The target is the peptidoglycan-binding domain-containing protein from Actinophytocola sp., and the binder is a nanobody, numbered sequentially along the chain shown.

Target sequence: MADEPDLELGASSEWVSYLQQMLNHHYGQLVVEEHGSYDEATASAVAHFRQQNGLPEGEHVDFVFWDALLGR
Starting binder sequence: QVQLQESGGGLVQAGGSLRLSCAASGSISDNYVMTWYRQAPGKQREWVATMLSEDIKTYASSVEGRFTLSRDNAKNTVYLQMNSLKPEDTAVYYCNLYQRKESYWGQGTQVTVSS

Structure prediction before any mutation:
């Protein structure tokens, strides 16, 4: 789990699908499709998570984002 | 307790527009999330769009560019503007309010798009 990659708009991978699943679990309802493509909805959900958790503003996923999302 | 009431559904021709409302009453937090789902006969319930905040909204790919969320803060009401409607948008539309780790559901409003 320490190997979670940076992700951003336009990425496609199983890691993007995992991100989308974890975002939906965090919010307790669907906020994105879990299709493995980092789309505009995914970017928006990431931005909101950053705002709510006091992270630097952005639409990207980095090390600090993963730590906050996964409760580490 | 929280109560939700959807409204604004109806029958419309393909290419037309409707605006749905989801009005919330009761003990509403400052930090709620409101989501639209829809369910057509014989199909699983489908995510449509989520209002994460006044400024941040997410949409399913099937409705992106056609549906728009907005909200009236004074009325605790979220709106779904549905443009360029297609027969495949025909469904019962439900709103969900999520706050304090609990979900609340409305009773649904029927949208029927005829070709």
């Amino acid at each position: 789990m320490a190997d979670e990659p940076d992700l951003e708009l336009g990425a496609s991978s199983e890691w993007v699908s995992y991100l989308q699943q974890m975002l939906n679990h965090h919010y307790g309802q669907l906020v994105v499709e879990e299709h493995g493509s980092y789309d505009e909805a995914t970017a928006s959900a990431v931005a909101h998570f950053r705002q709510q958790n006091g992270l630097p503003e952005g639409e990207h996923v980095d090390f600090v984002f993963w730590d906050a999302l996964l409760g580490r | 307790q929280v109560q939700l009431q959807e409204s604004g559904g109806g029958l419309v021709q393909a290419g037309g527009s409707l605006r749905l409302s989801c009005a919330a009453s009761g003990s509403i937090s400052d930090n709620y999330v409101m989501t639209w789902y829809r369910q057509a006969p014989g199909k699983q319930r489908e995510w449509v769009a989520t209002m994460l905040s006044e400024d941040i909204k997410t949409y399913a790919s099937s409705v992106e560019g056609r549906f728009t969320l907005s909200r009236d803060n004074a009325k605790n009401t979220v709106y779904l503007q549905m443009n360029s409607l297609k027969p495949e948008d025909t469904a019962v539309y439900y709103c969900n309010l999520y706050q304090r780790k609990e979900s609340y559901w409305g009773q649904g409003t029927q949208v029927t798009v005829s070709s």

Every structure and every verdict on binding here is computed from a modelled interface, not measured at the bench.

Would L52F/Y98I strengthen how the binder grips the target?

Prediction: No, it weakens the grip, and by a wide margin. In the parent sequence, L52 in CDR2 packs against target residues Y27, A45 and H48, and its backbone hydrogen-bonds to H48. Y98 in CDR3 lies against Y27 and G28. With both mutations, the model finds no placement it can trust. Perhaps phenylalanine is too bulky for leucine's place, but the pair cannot tell us which change does the harm. The parent sequence stays.

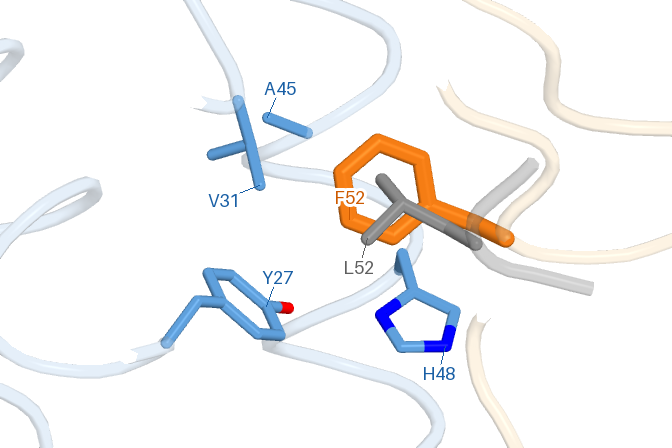
L52F near target residues Y27, V31, A45 and H48, with the old side chain gray, the new one orange and the target blue. These views use one predicted model apiece and draw its polar contacts as dashes; only those that persist from model to model count as bonds in the text.

Were the binder to carry T35S/L52F, how would it fare against the target relative to the parent sequence?

Prediction: Likely far worse. T35, in CDR1, hydrogen-bonds to the target's Q29, while L52 makes the contacts we have just met. Neither replacement has a dependable modelled position. Serine keeps threonine's hydroxyl, so the larger change in size and shape is at 52; that makes L52F the likelier suspect, though not a proven one. The parent sequence is again unchanged.

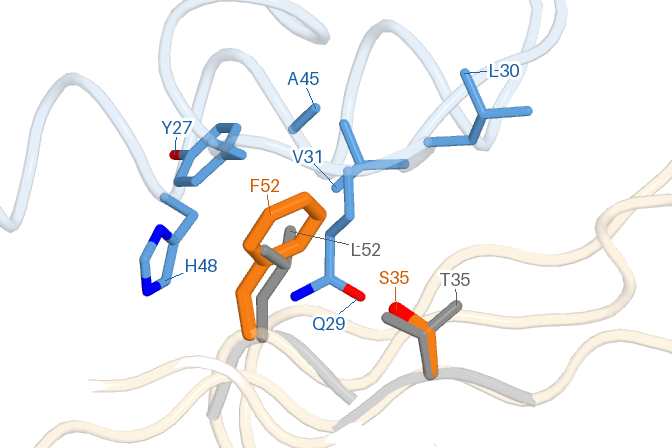
L52F and T35S laid onto the earlier design's pose, with target residues Y27, Q29, L30, V31, A45 and H48.

When comparing with the parent sequence, could you kindly tell me if the T58G/N96E version has improved binding to the target?

Prediction: No, binding has declined, and heavily. T58 sits in CDR2, where its side chain hydrogen-bonds to the backbone of target V31 and also packs on A41. N96, in CDR3, only grazes Q29. Glycine has no side chain to supply T58's contacts, which may explain part of the loss; N96E also adds a negative charge, and the two effects are not separated. This variant is set aside.

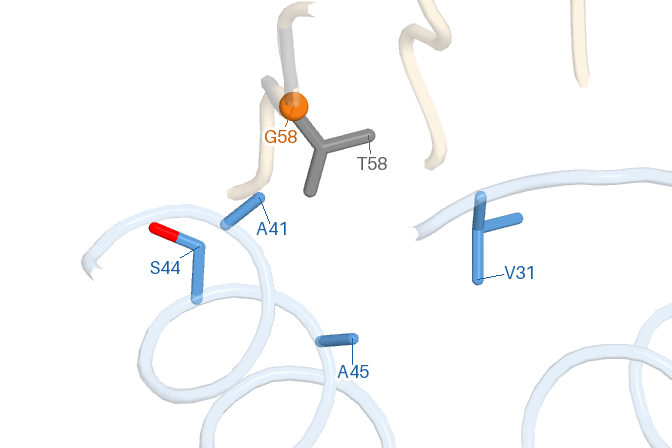
T58G laid onto the earlier design's pose, with target residues V31, A41, S44 and A45.

Would T50I/S103N strengthen how the binder grips the target?

Prediction: No, the grip becomes much weaker. T50 in CDR2 uses its side chain to hydrogen-bond to the backbone of target L30, and it packs on V31. S103 in CDR3 has only a marginal contact with G28. Isoleucine can offer greasy surface but no side-chain hydrogen bond, a plausible reason for the drop. Still, S103N came along too, and no reliable pose survives to examine. We keep the parent sequence.

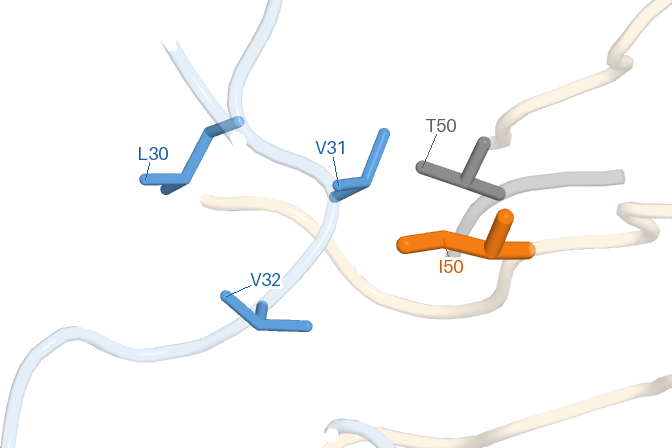
T50I near target residues L30, V31 and V32.

Were the binder to carry D30S/K57N, how would it fare against the target relative to the parent sequence?

Prediction: Likely better. Yet D30 in CDR1 has no lasting contact with the target, and neither does S30. K57 in CDR2 skims S44, and N57 does the same. The visible gains lie elsewhere: binder residues Y37 and N96 now hydrogen-bond to target Q29, and Y98 packs on it. The contacts do not show how two peripheral mutations bring this about, or which one matters. This variant becomes the new parent sequence.

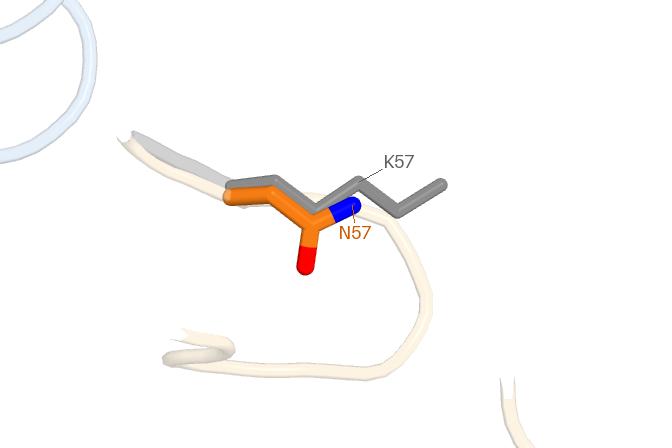
K57N, with no target residue close enough to be drawn.

When comparing with the parent sequence, could you kindly tell me if the L52D/S53H version has improved binding to the target?

Prediction: No, binding has fallen sharply. L52 still packs on the target's Y27, A45 and H48, while its CDR2 neighbor S53 merely brushes H48. Aspartate brings a negative charge to a place where leucine made greasy contacts, which is probably costly. The model gives no credible pose for either new residue, so the share owed to S53H remains unknown. The parent sequence holds.

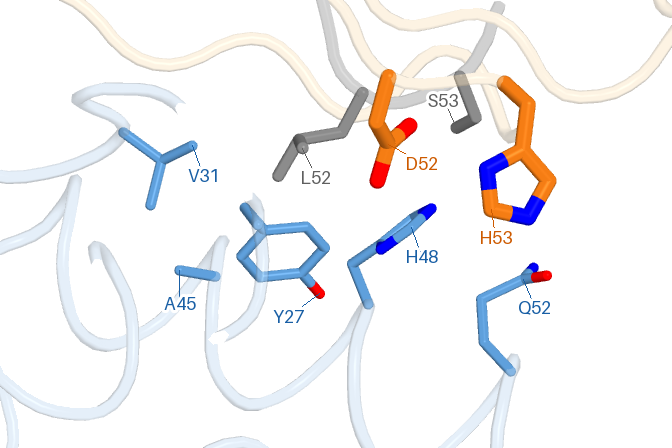
L52D and S53H laid onto the earlier design's pose, with target residues Y27, V31, A45, H48 and Q52.

Would Y98G strengthen how the binder grips the target?

Prediction: Yes, it strengthens binding. Y98 in CDR3 has been packing on target residues G28 and Q29; G98 keeps only a faint contact with Q29. Elsewhere, the backbone of binder V33 gains a hydrogen bond to Q29, while Y37 loses its own bond to that residue. Since this mutation acts alone, the predicted gain belongs to it. One inference is that a large aromatic ring is not needed here. Y98G joins the parent sequence.

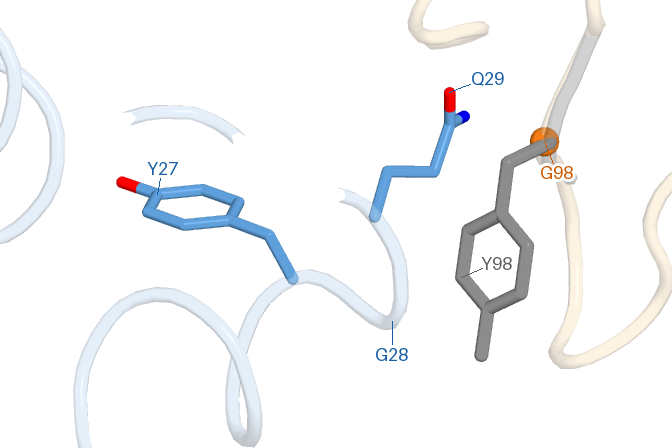
Y98G near target residues Y27, G28 and Q29.

Were the binder to carry V33G/T58I, how would it fare against the target relative to the parent sequence?

Prediction: Likely far worse. V33 in CDR1 contributes a backbone hydrogen bond to target Q29. T58 contributes a side-chain hydrogen bond to the backbone of V31, plus packing on A41. Isoleucine cannot replace that side-chain bond, which may hurt, but V33G could be harmful as well. With no firm pose for the variant, the blame stays shared, and the parent sequence stays put.

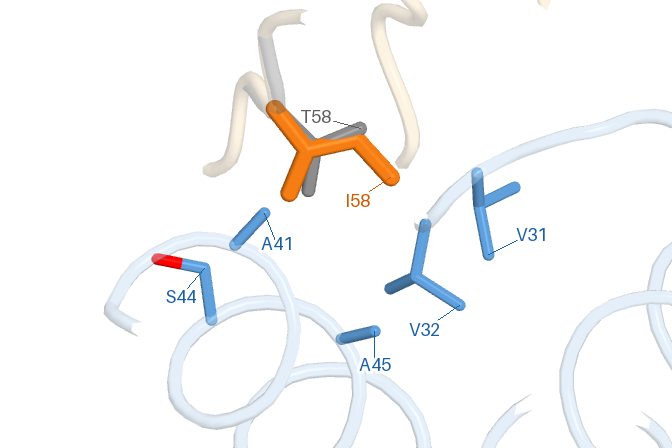
T58I laid onto the earlier design's pose, with target residues V31, V32, A41, S44 and A45.

When comparing with the parent sequence, could you kindly tell me if the R100G version has improved binding to the target?

Prediction: No, binding is on a par. R100 is in CDR3, but it holds no lasting contact with the target, and G100 holds none either. Removing a long, positively charged side chain therefore costs no visible contact, which fits the level result. The mutation is not carried forward from this comparison.

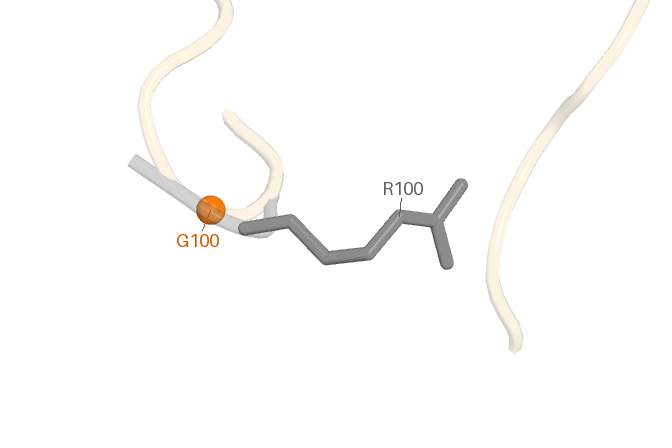
R100G, with no target residue close enough to be drawn.

Would V33I/R100G strengthen how the binder grips the target?

Prediction: Yes, the grip improves. V33's backbone hydrogen bond to target Q29 disappears, but I33 packs on Y27, and binder Y37 regains a hydrogen bond to Q29. Position 100 remains out of contact. Because R100G alone left predicted binding level, the gain points to V33I, or to the two acting together. Isoleucine's extra greasy bulk beside an aromatic residue is a reasonable explanation. Both mutations enter the parent sequence.

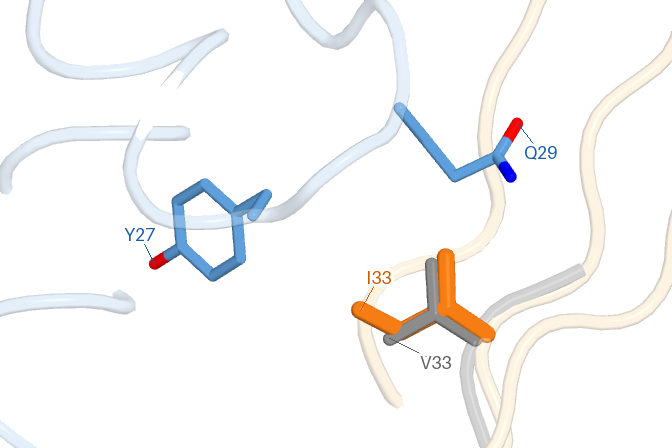
V33I near target residues Y27 and Q29.

Were the binder to carry T35S/L52Y, how would it fare against the target relative to the parent sequence?

Prediction: Likely far worse. T35 hydrogen-bonds to the target's Q29; L52 packs on Y27, A45 and H48 and holds H48 through its backbone. Tyrosine is much larger than leucine and carries a polar hydroxyl, so it may fit poorly at 52. The modelled pose is too uncertain to confirm that, or to clear T35S. The parent sequence remains.

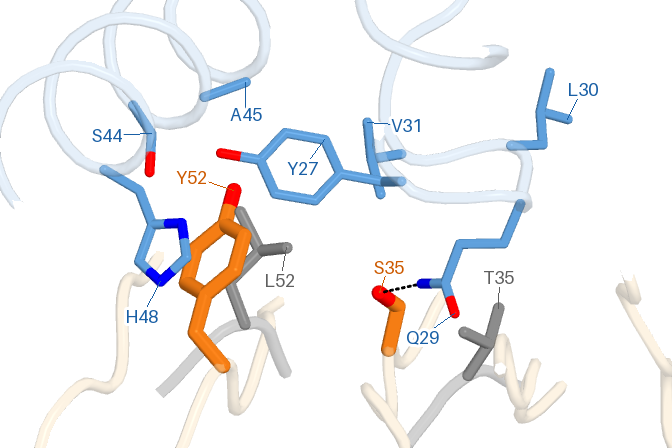
L52Y and T35S near target residues Y27, Q29, L30, V31, S44, A45 and H48.

When comparing with the parent sequence, could you kindly tell me if the T35S/T58V version has improved binding to the target?

Prediction: No, binding has declined. This time the pose is clear enough to read. S35 keeps the hydrogen bond to target Q29. V58 still packs on A41 and now on V31 too, but the hydrogen bond to V31's backbone is gone, as valine's side chain cannot form one. That loss is the likelier cause, although the two mutations were never separated. The parent sequence is retained.

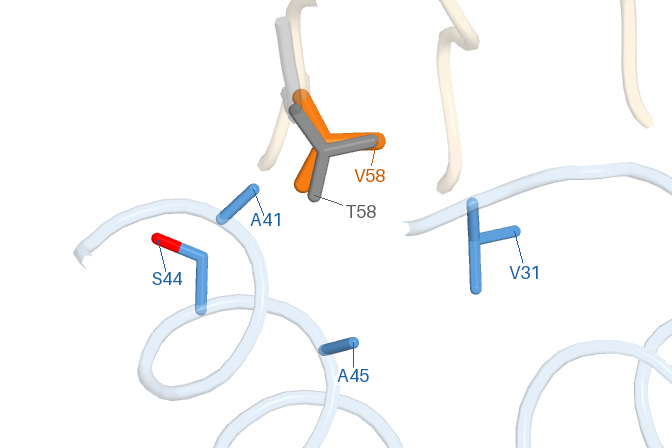
T58V near target residues V31, A41, S44 and A45.

Would L52Y/T58I strengthen how the binder grips the target?

Prediction: No, it weakens the grip severely. Two neighboring CDR2 contacts are disturbed at once: L52 against target Y27, A45 and H48, and T58 against V31 and A41. The tyrosine adds bulk, and the isoleucine gives up a side-chain hydrogen bond; either could plausibly contribute. The model offers no sound pose with which to divide the damage. The parent sequence goes on unaltered.

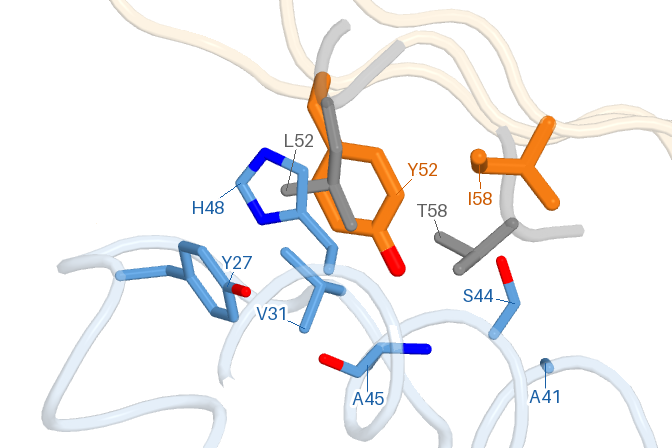
L52Y and T58I near target residues Y27, V31, A41, S44, A45 and H48.

Were the binder to carry T35K/T50V, how would it fare against the target relative to the parent sequence?

Prediction: Likely far worse. Both threonines hydrogen-bond to the target, T35 to Q29 and T50 to the backbone of L30, with T50 also packing on V31. Lysine is longer and positively charged, while valine has no side-chain hydrogen bond to give. Both are plausible faults, but the new contacts cannot be modelled reliably. The parent sequence survives.

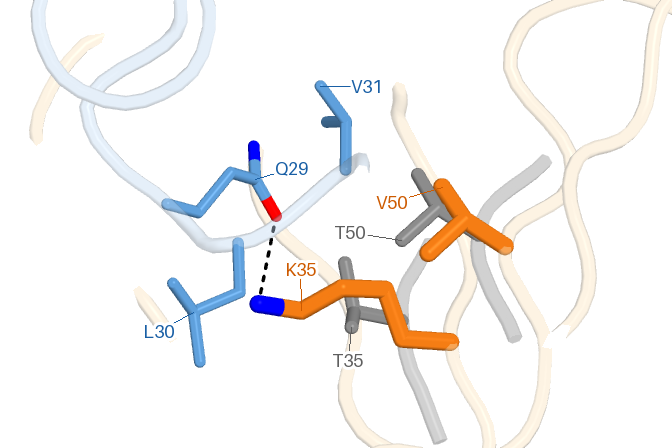
T50V and T35K near target residues Q29, L30 and V31.

When comparing with the parent sequence, could you kindly tell me if the L52I version has improved binding to the target?

Prediction: No, binding has dropped a great deal. Yet I52 still packs on target Y27, A45 and H48, and adds V31. What vanishes is the backbone hydrogen bond to H48, along with Y37's bond to the backbone of L30. I33 gains packing on Q29, and binder E64 comes against target E40. The lost hydrogen bonds may outweigh the added packing. Leucine stays at 52.

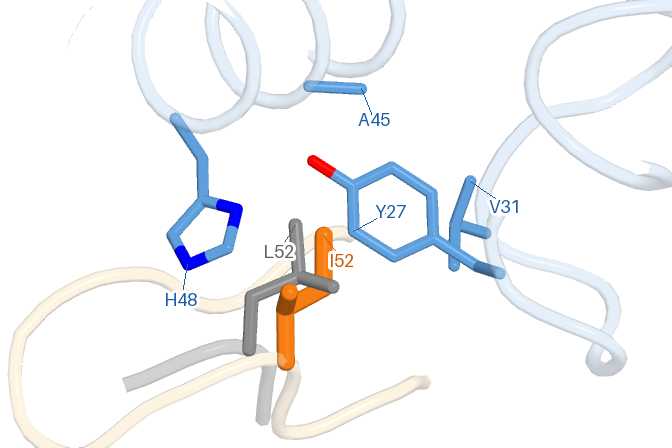
L52I near target residues Y27, V31, A45 and H48.

Would L52N/Y59F strengthen how the binder grips the target?

Prediction: No, the grip is far weaker. L52 has its familiar packing and backbone bond, whereas Y59, also in CDR2, has only a slight contact with target A41. Asparagine is polar and poorly suited to replace leucine's greasy packing, a likely part of the trouble. No trustworthy pose emerges, and Y59F is not tested separately. The parent sequence is kept.

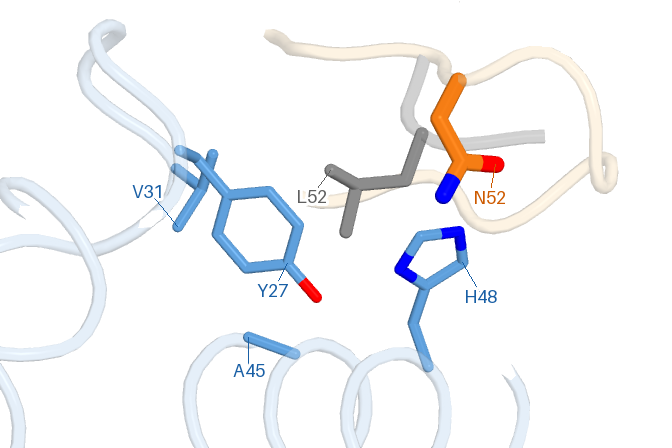
L52N laid onto the earlier design's pose, with target residues Y27, V31, A45 and H48.

Were the binder to carry L52F, how would it fare against the target relative to the parent sequence?

Prediction: Likely worse. Here the mutation stands alone. F52 packs on target Y27, A45 and H48 and adds V31, but the backbone hydrogen bond to H48 is missing. As with isoleucine, wider packing does not rescue the predicted binding, and the missing bond is a plausible reason. The parent sequence is unchanged.

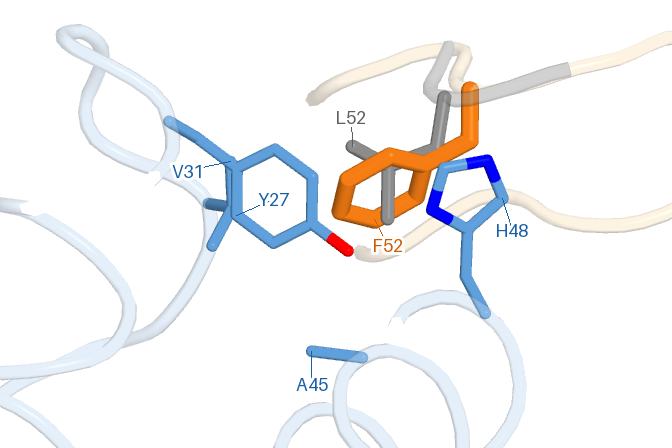
L52F near target residues Y27, V31, A45 and H48.

When comparing with the parent sequence, could you kindly tell me if the I33S/N96L version has improved binding to the target?

Prediction: No, binding has declined steeply. I33 packs on target Y27, and N96 hydrogen-bonds to Q29. The variant puts a small polar residue where the greasy one was, and a greasy residue where the polar one was. Each swap mismatches the earlier contact, which may explain the fall, but no secure pose shows their separate effects. The parent sequence stands.

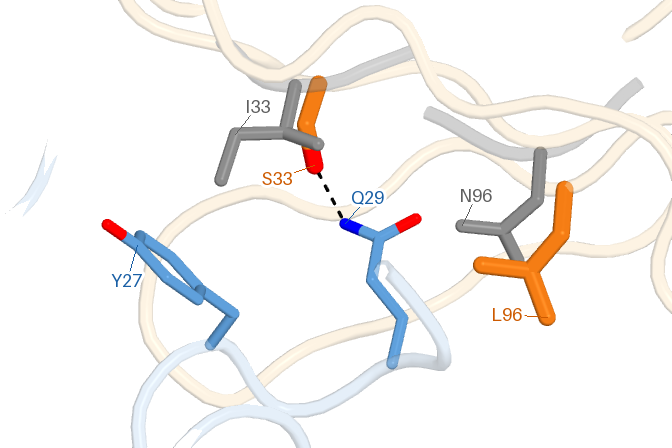
I33S and N96L near target residues Y27 and Q29.

The best design is therefore the starting sequence with D30S, K57N, Y98G, V33I and R100G, predicted to bind far better than the start.

Final binder sequence: QVQLQESGGGLVQAGGSLRLSCAASGSISSNYIMTWYRQAPGKQREWVATMLSEDINTYASSVEGRFTLSRDNAKNTVYLQMNSLKPEDTAVYYCNLGQGKESYWGQGTQVTVSS

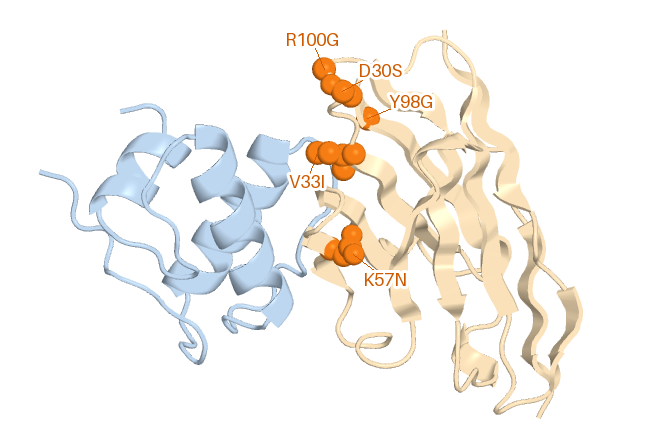
The whole final complex, with the target pale blue, the binder pale orange and the side chains that differ from the start as orange spheres.

So what does this target want from a binder? The predictions favor leucine at 52, packed on Y27, A45 and H48 with its backbone bonded to H48. Phenylalanine and isoleucine each lose ground there on their own; tyrosine, aspartate and asparagine fail only in company, so their individual costs are less certain. At 33, a greasy side chain that reaches Y27 looks favorable, with isoleucine the best seen.

Threonines at 50 and 58 suit the exposed backbone of L30 and V31, and swaps that remove their hydrogen bonds are best avoided, though each was tried only alongside another mutation. At 35, a small hydroxyl residue can hold Q29; serine keeps that bond, but its own effect on binding is unsettled. Asparagine at 96 also bonds to Q29, and both its replacements came in losing pairs.

Y37, W47, I56 and S61 contact the target in the final model too, but were never varied, so keeping them is prudent rather than proven. At 98, glycine is favored over tyrosine. At 100, arginine is dispensable. Above all, more packing does not guarantee a better prediction: a side chain must fit without costing the hydrogen bonds around it.